Interviewer: The target is a DUF3850 domain-containing protein from Bacteroides: MKHLIEVMFADAIPNFKLTITNIVMNHELKTWPPYYQAIIDGKKRFEIRKNDRCFSVGDVLRLREYDPIKEYDPITEKYTGRYCYVRVDYVLSDFLALEEDYVAMSITLIN

The starting antibody Fv is: VH: QVQLQQWGAGLLKPSETLSLTCGVYGESISNGVWSWVRQPPGKRLEWIGEIVAVGATYYHPSLKSRVTISLDMSKNQFSLNLTSVTAADTAVYFCARVDKSLYNSLTPWGQGTLVTVSS VL: DIQMTQSPSFVSASVGDRVTITCRASQGIYKNLAWYQQKPGKAPKLVIYAADTLQSGVPSRFSGSGSGTEFTLTISSLQPEDFATYYCQHAVEYISFGQGTKLEIK

Folding the sequences together gives this model.
């Protein structure tokens, strides 16, 4: 899998140099408890997300279970503590039924 | 059945780099999550970090500045490097598989390697 | 970080006894707790995961219970091979272990 990564310089630099590298990106995402459980059970094998991280095939998603109705804790915030890793196997983008800037991804649980 | 075997140097001087290797047998390393754990003599187990089989790593914050976990896909192995060791790094080091279906429990484990950092 | 405290630190018991070991978390961890058995010179061995689920190949005399902040490991009838140190483990944010409970023959 190849992923285009912009080489970042200090914010005062007027030009960015685009560098093509063959790397796998690791993305951390909040996942609500029922969706998290469905992924662990092997029932939910996809993710639909705003493409704010440039998701690509071969990327690894670290899915952290996040419970919005849990009482906030200053150390754990609203995370339950469960997490898993999934590999992105396919990315559907620029599709009429998806909102602009959203992608659908097929995923495989890395057990 | 997955099995782990580990090796590396067991006696180091202060400031040297600890280097251990874990061989994975019975599963492709690309299909799992792999970790290192250590146990100082008479003390509790300490999780060092984990690597997801395509190179993403997560380390305990107390060790992040000194630790590197890496993969060798061609040899089906993963490794631990810990820089600038001191006597406090003396421990038995274990590799272990993180099983997400078992709620991030660790099974199986390697046999352990005692690493002693001389005073 | 979430602190895990085991009690007692030390148990002296006889073959056939019922033994209970407690693990307390400083914050709620749901059922994200595992128990390990470790014999001297050996790697730990998984006994219980998800607080109460027995790992494959582990004798049925072992059981776990609890959720939230308080968890127990129970051995219903102690056998000679059960004398070991037992650790609890959570995986909230980072994997972390309790300080251990040493179970010795009386």
């Amino acid at each position: 899998m190849k992923h285009l990564i912009e080489v970042m310089f200090a914010d005062a630099i007027p030009n960015f140099k685009l560098t093509i590298t063959n790397i796998v990106m690791n993305h951390e995402l909040k996942t609500w408890p029922p969706y998290y459980q469905a992924i662990i059970d092997g029932k939910k094998r996809f993710e639909i997300r705003k493409n704010d991280r440039c998701f690509s095939v071969g990327d690894v998603l670290r899915l952290r279970e996040y419970d919005p109705i849990k009482e906030y804790d200053p150390i754990t915030e609203k995370y339950t503590g469960r997490y898993c890793y999934v590999r992105v196997d396919y990315v559907l983008s620029d599709f009429l039924a998806l909102e602009e800037d959203y992608v659908a991804m097929s995923i495989t649980l890395i057990n | 059945q997955v099995q782990l075997q580990q090796w590396g140097a067991g006696l180091l001087k202060p400031s040297e780099t600890l280097s251990l290797t874990c061989g994975v047998y019975g599963e492709s390393i690309s299909n799992g999550v792999w970790s290192w754990v250590r146990q100082p003599p008479g003390k509790r187990l300490e999780w060092i970090g984990e690597i997801v089989a395509v190179g993403a790593t997560y380390y305990h914050p107390s060790l992040k500045s000194r630790v590197t976990i890496s993969l060798d896909m061609s040899k089906n192995q993963f490794s631990l490097n810990l820089t600038s060791v001191t006597a406090a790094d003396t421990a038995v080091y274990f590799c272990a598989r993180v099983d997400k279906s078992l709620y991030n429990s660790l099974t199986p484990w390697g046999q352990g390697t005692l690493v002693t950092v001389s005073s | 970080d979430i602190q895990m405290t085991q009690s007692p630190s030390f148990v002296s018991a006889s073959v056939g006894d019922r033994v209970t070991i407690t693990c307390r978390a400083s914050q709620g961890i749901y059922k994200n707790l595992a128990w390990y058995q470790q014999k001297p010179g050996k790697a730990p061995k998984l006994v219980i995961y998800a607080a109460d689920t027995l790992q494959s190949g582990v004798p049925s005399r072992f059981s776990g219970s609890g959720s939230g902040t308080e968890f127990t490991l129970t051995i219903s009838s102690l056998q000679p091979e059960d004398f070991a140190t037992y650790y609890c483990q959570h995986a909230v944010e980072y994997i972390s272990f309790g300080q251990g409970t040493k179970l010795e023959i009386k």

Where do they meet?

Designer: Mainly at the target's strand carrying Y83 and Y85, the loop from I75 to R82, and the tail at I110 and N111. The heavy chain (HC) covers the strand and tail, and the light chain (LC) faces the loop. Numbering is sequential along each chain, and residues without HC or LC are the target's. Nothing here has been made or tested; all structures and binding effects are predictions.

Interviewer: Does binding survive HC N31→V/K100→Q intact?

Designer: Yes, it is predicted to hold about level, so the baseline stays. HC V31 gains a backbone hydrogen bond with N111, and HC Q100 bonds to the backbones of Y85 and I110. But HC E50 and HC N104 stop resting against Y83, and HC Y103 leaves R82, which may cancel the gains.

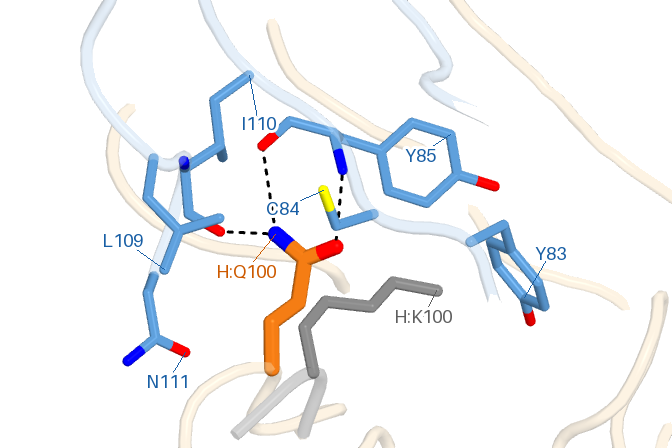
HC K100→Q near target Y83 to Y85 and L109 to N111, with the old side chain gray, the new orange and the target blue. These views use one predicted model apiece and draw its polar contacts as dashes; the text counts only contacts that most of the models share.

Interviewer: How does HC E50→D/R97→H alter the interaction?

Designer: The modelled interaction is diminished, and the binder cannot be placed reliably. In the baseline, HC E50 hydrogen-bonds to both Y83 and Y85, and HC R97 to the N111 backbone. The shorter replacements may not reach those partners, though either could be responsible.

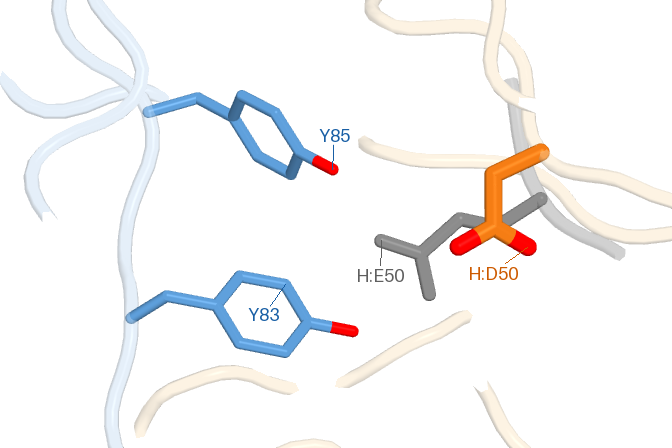
HC E50→D beside target Y83 and Y85.

Interviewer: Would ordering HC V33→L give me a better binder?

Designer: No, a worse one by prediction, with an uncertain binding position. HC V33, in the first CDR, lies against Y85. Leucine is also hydrophobic but longer, so I infer there is little spare room by that ring.

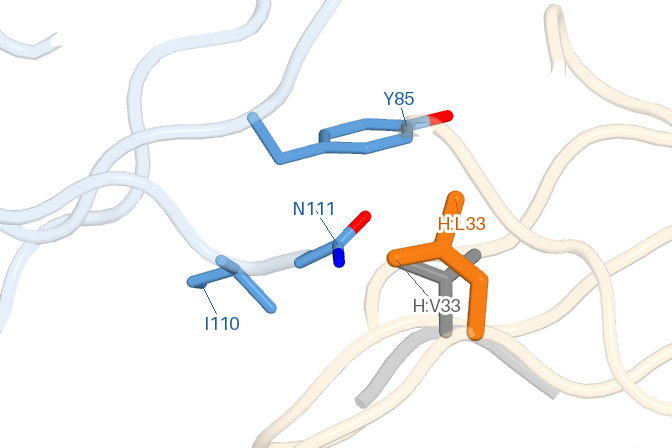
HC V33→L near target Y85, I110 and N111.

Interviewer: Does binding hold up with HC Y103→V and LC E93→K?

Designer: Yes, it is expected to stay about the same. Valine keeps the HC CDR3 contact with R82, suggesting a ring is unnecessary. LC E93 only grazes the target, and the lysine's new bond to R62 uses its backbone, which needs no particular charge.

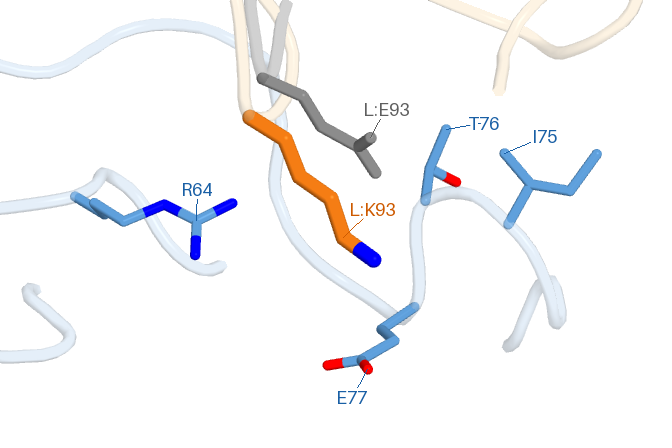
LC E93→K near target R64, I75, T76 and E77.

Interviewer: What does HC E50→F with LC V92→I do to the interaction?

Designer: It is greatly diminished in the prediction, leaving no dependable arrangement. Phenylalanine cannot make the hydrogen bonds of HC E50 to Y83 and Y85, and isoleucine adds bulk where LC V92 meets G81. I suspect the lost bonds, but this step doesn't separate the changes.

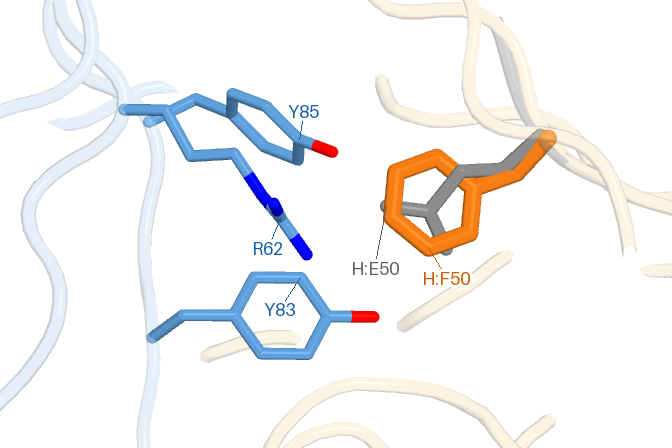
HC E50→F, overlaid on the earlier design's pose, by target R62, Y83 and Y85.

Interviewer: Would HC Y58→N with LC E93→L be a better order?

Designer: No, a roughly equivalent binder is predicted. HC Y58, in CDR2, bonds to N26 and leans on it, R62 and Y85, whereas asparagine hardly reaches the surface. New contacts may compensate, including the LC L93 backbone with R62 and HC A56 with V60.

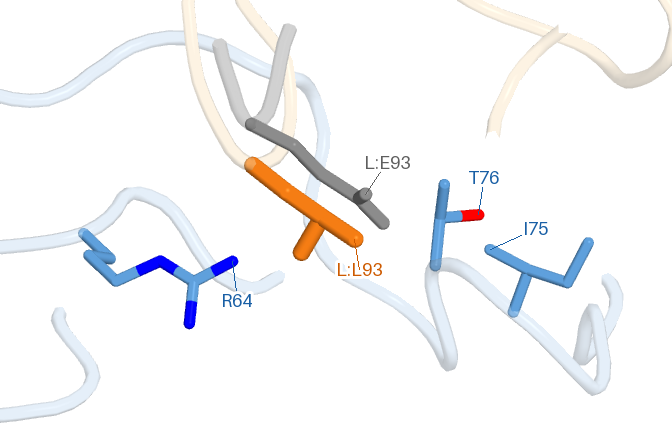
LC E93→L near target R64, I75 and T76.

Interviewer: Does binding survive HC Y103→E?

Designer: Yes, essentially unchanged in the model. Glutamate replaces the ring's contact with R82 with a salt bridge. Charge pairs exposed to water often gain little, which may be the case here.

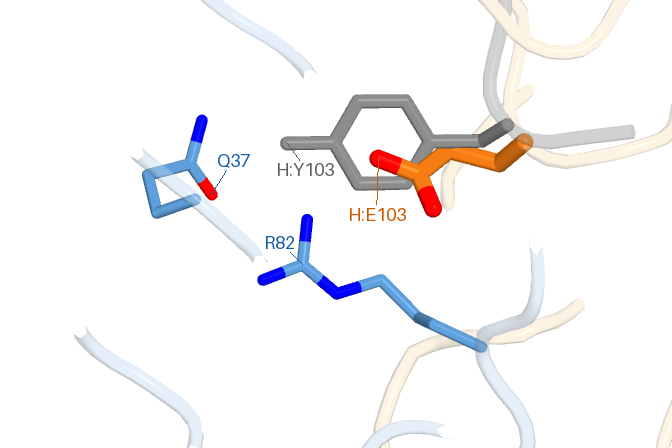
HC Y103→E with target Q37 and R82.

Interviewer: How does HC N31→Y affect the interaction?

Designer: It is predicted to weaken, and the docking becomes unreliable. HC N31 only brushes I110 and N111, so its contacts don't explain this. Valine was tolerated in an earlier pair, so perhaps the large ring disturbs the CDR.

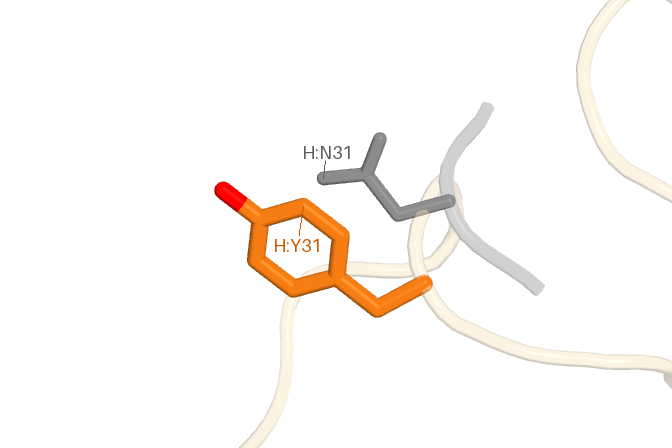
Close-up of HC N31→Y.

Interviewer: Would HC Y58→F/Y103→K get me a better binder?

Designer: No, the prediction is a worse one, without a settled pose. Phenylalanine lacks the hydroxyl for bonding to N26, but asparagine also gave up that bond without a net cost. Repulsion between the new lysine and R82 seems likelier, though it isn't isolated.

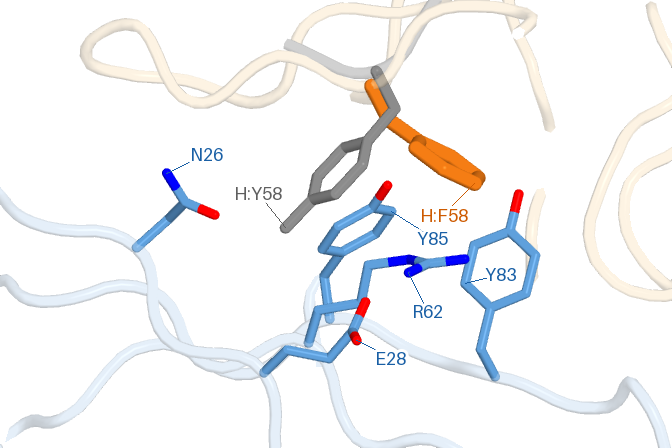
HC Y58→F among target N26, E28, R62, Y83 and Y85.

Interviewer: Does binding come through HC Y103→W?

Designer: Yes, with about the same predicted strength. Tryptophan lies against R82 as tyrosine does, while HC K100 and HC S101 each lose a contact with N111. The bigger ring brings no evident advantage.

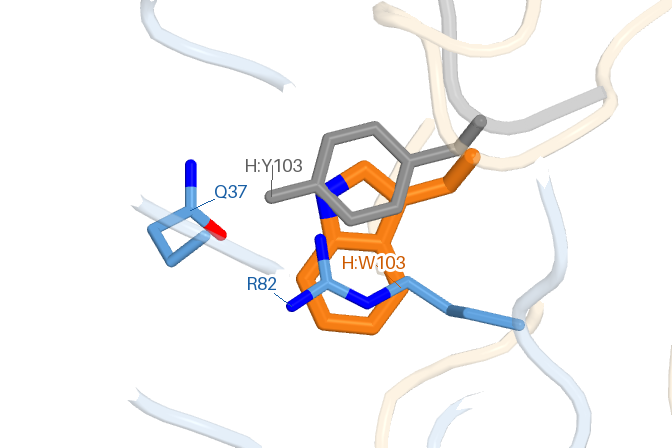
HC Y103→W with target Q37 and R82.

Interviewer: What is the effect of HC Y58→L with LC A91→D?

Designer: The computed interaction is about unaltered. Leucine gives up N26 and Y85, keeps R62 and picks up Y83, which HC N104 no longer rests against. LC position 91 only skims G81 and Y83 before and after, so the added charge finds no clear partner.

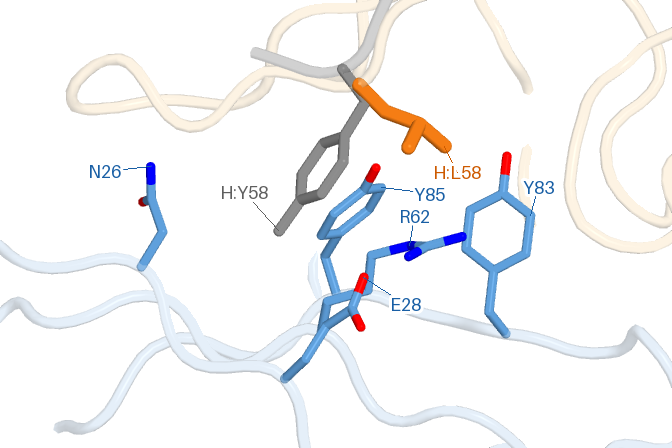
HC Y58→L among target N26, E28, R62, Y83 and Y85.

Interviewer: Would ordering HC K100→D with LC V92→N improve on what I have?

Designer: Yes, a far better binder is predicted, and it becomes the baseline. HC K100 lay against Y85 and N111; aspartate instead nestles against I40, C84 and N111, bonding to N111 through its backbone. LC N92 keeps the G81 contact and adds a hydrogen bond to R64, which valine's side chain cannot make. HC N31 also gains a backbone bond to N111, while HC S101 loses one, and HC A56 reaches V60. Short polar side chains seem to suit both CDR3 sites, but the credit can't be divided.

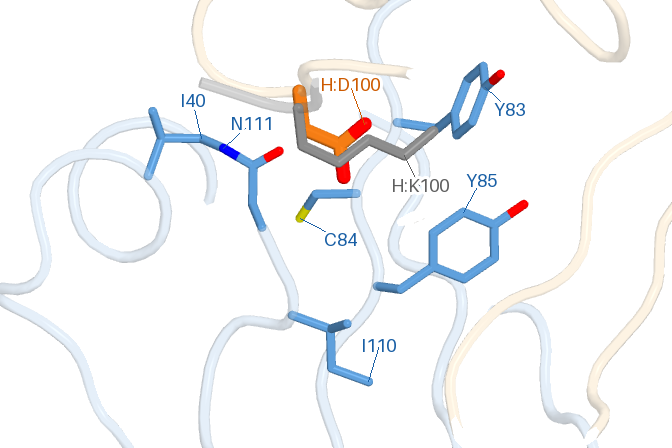
HC K100→D near target I40, Y83 to Y85, I110 and N111.

Interviewer: Does that baseline's binding survive HC S101→R with LC N32→S?

Designer: Yes, and it is predicted to improve, so both carry forward. HC S101 grazed N111, and arginine makes only glancing contact with I40, L109 and N111. LC S32 keeps asparagine's bond to the T80 backbone and takes up contact with G81 as LC N92 loses it. The smaller residue may fit closer to the loop, though either change could drive the gain.

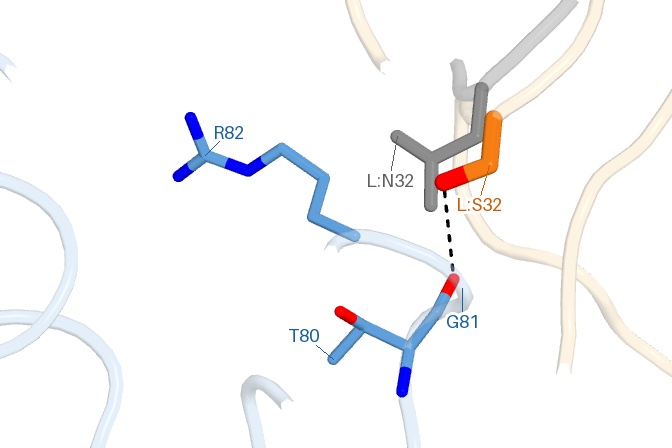
LC N32→S beside target T80, G81 and R82.

Interviewer: How does HC Y58→H alter the interaction?

Designer: The modelled interaction is enhanced, making this the baseline. Tyrosine by now touches N26, R62 and Y85 without its hydrogen bond, and histidine keeps only R62. This single change earns the credit, but the contacts don't explain why.

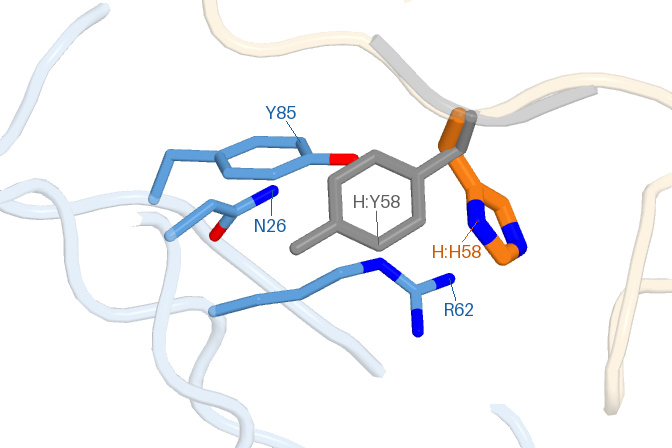
HC Y58→H near target N26, R62 and Y85.

Interviewer: Would HC G32→N/R97→K be a better binder to order?

Designer: No, it is expected to be worse. Asparagine, like the glycine, only skims the target's tail, and lysine loses arginine's faint contact with N111. The light chain shifts too: LC Q27 leaves D73 and I75, while LC G28 forms backbone bonds with I75 and E77. Either change might be nudging the whole Fv.

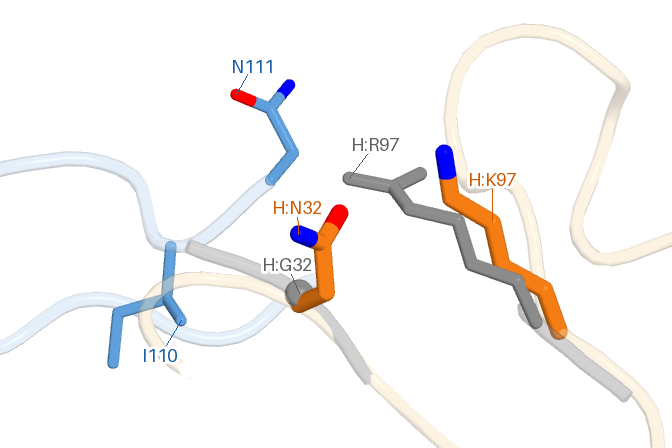
HC G32→N/R97→K near target I110 and N111.

Interviewer: Does binding survive HC G32→L?

Designer: No, it weakens in the prediction, even though leucine makes real contact with N111 where glycine only brushed I110. With both replacements faring poorly, I infer this CDR needs glycine's small size or backbone freedom.

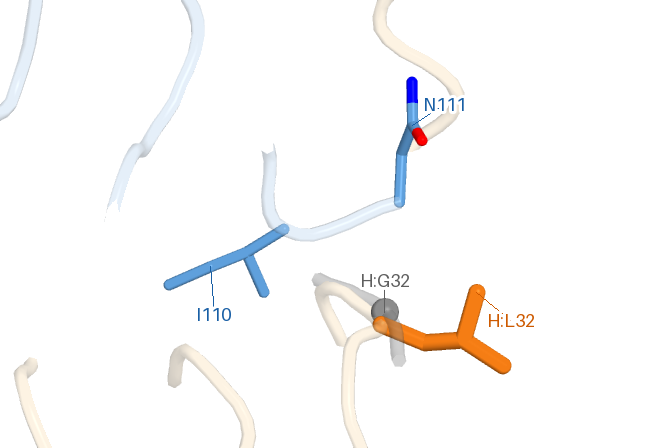
HC G32→L near target I110 and N111.

Interviewer: What does LC G28→L do to the interaction?

Designer: It leaves the predicted interaction much as it is. Both residues sit at the fringe, just within reach of K70 and T76, so leucine probably has little to bury itself against.

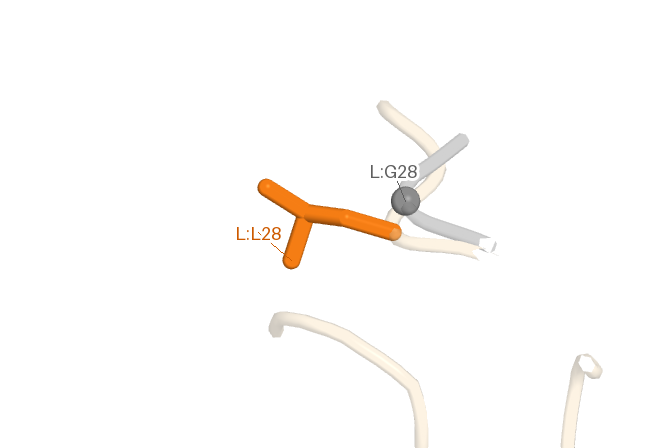
Close-up of LC G28→L.

Interviewer: Would ordering HC E50→L with LC Y30→F give me a better binder?

Designer: No, a far worse one is predicted, with no trustworthy placement. In the baseline, HC E50 bonds to Y83 and Y85, while LC Y30 bonds to D67 and lies along K70 and T80. Neither new side chain can hydrogen-bond, so both losses may count.

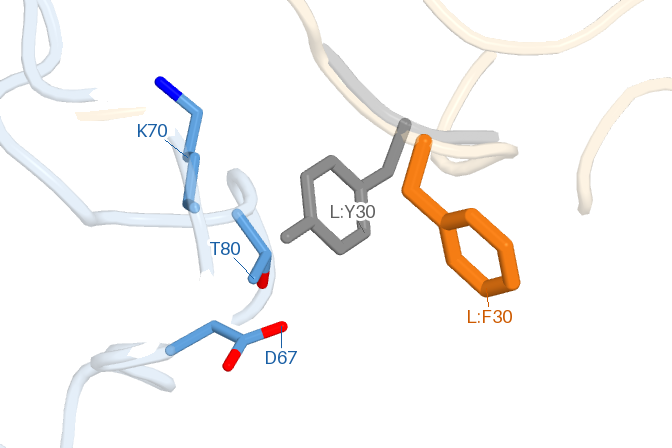
LC Y30→F, overlaid on the earlier design's pose, by target D67, K70 and T80.

Interviewer: Which design comes out best?

Designer: The one with HC Y58→H/K100→D/S101→R and LC N32→S/V92→N, predicted to bind far better than the start, with a confidently modelled interface: VH: QVQLQQWGAGLLKPSETLSLTCGVYGESISNGVWSWVRQPPGKRLEWIGEIVAVGATHYHPSLKSRVTISLDMSKNQFSLNLTSVTAADTAVYFCARVDDRLYNSLTPWGQGTLVTVSS VL: DIQMTQSPSFVSASVGDRVTITCRASQGIYKSLAWYQQKPGKAPKLVIYAADTLQSGVPSRFSGSGSGTEFTLTISSLQPEDFATYYCQHANEYISFGQGTKLEIK

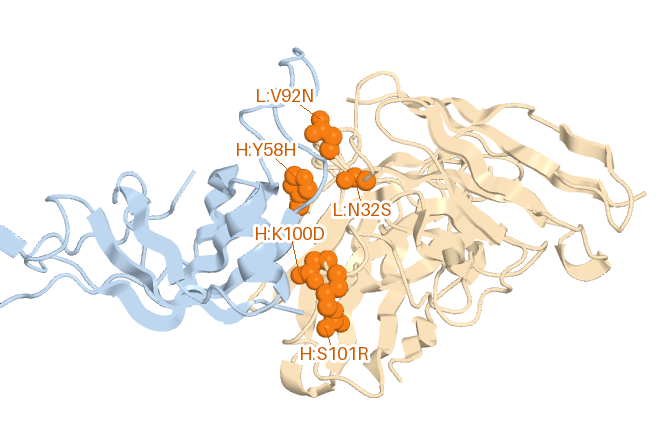
The final complex, target pale blue and binder pale orange, with changed side chains as orange spheres.

Interviewer: So what does this target want from a binder?

Designer: The predictions favor glutamate at HC 50 to bond with Y83 and Y85, with a compact valine at HC 33 against Y85. Every replacement of HC E50 fared worse, although always alongside another change. The largest gain pairs aspartate at HC 100, near I40, C84 and N111, with asparagine at LC 92, bonding to R64. Histidine suits HC 58 beside R62, and serine at LC 32, by T80 and G81, does well together with arginine at HC 101. The best design also keeps tyrosine at LC 30 to bond with D67. HC 103, facing R82, accepts varied side chains, though lysine is suspect.

The predictions argue against hydrophobic residues at HC 50, replacing glycine at HC 32, tyrosine at HC 31 and extra length at HC 33. An added contact is not enough by itself to improve predicted binding.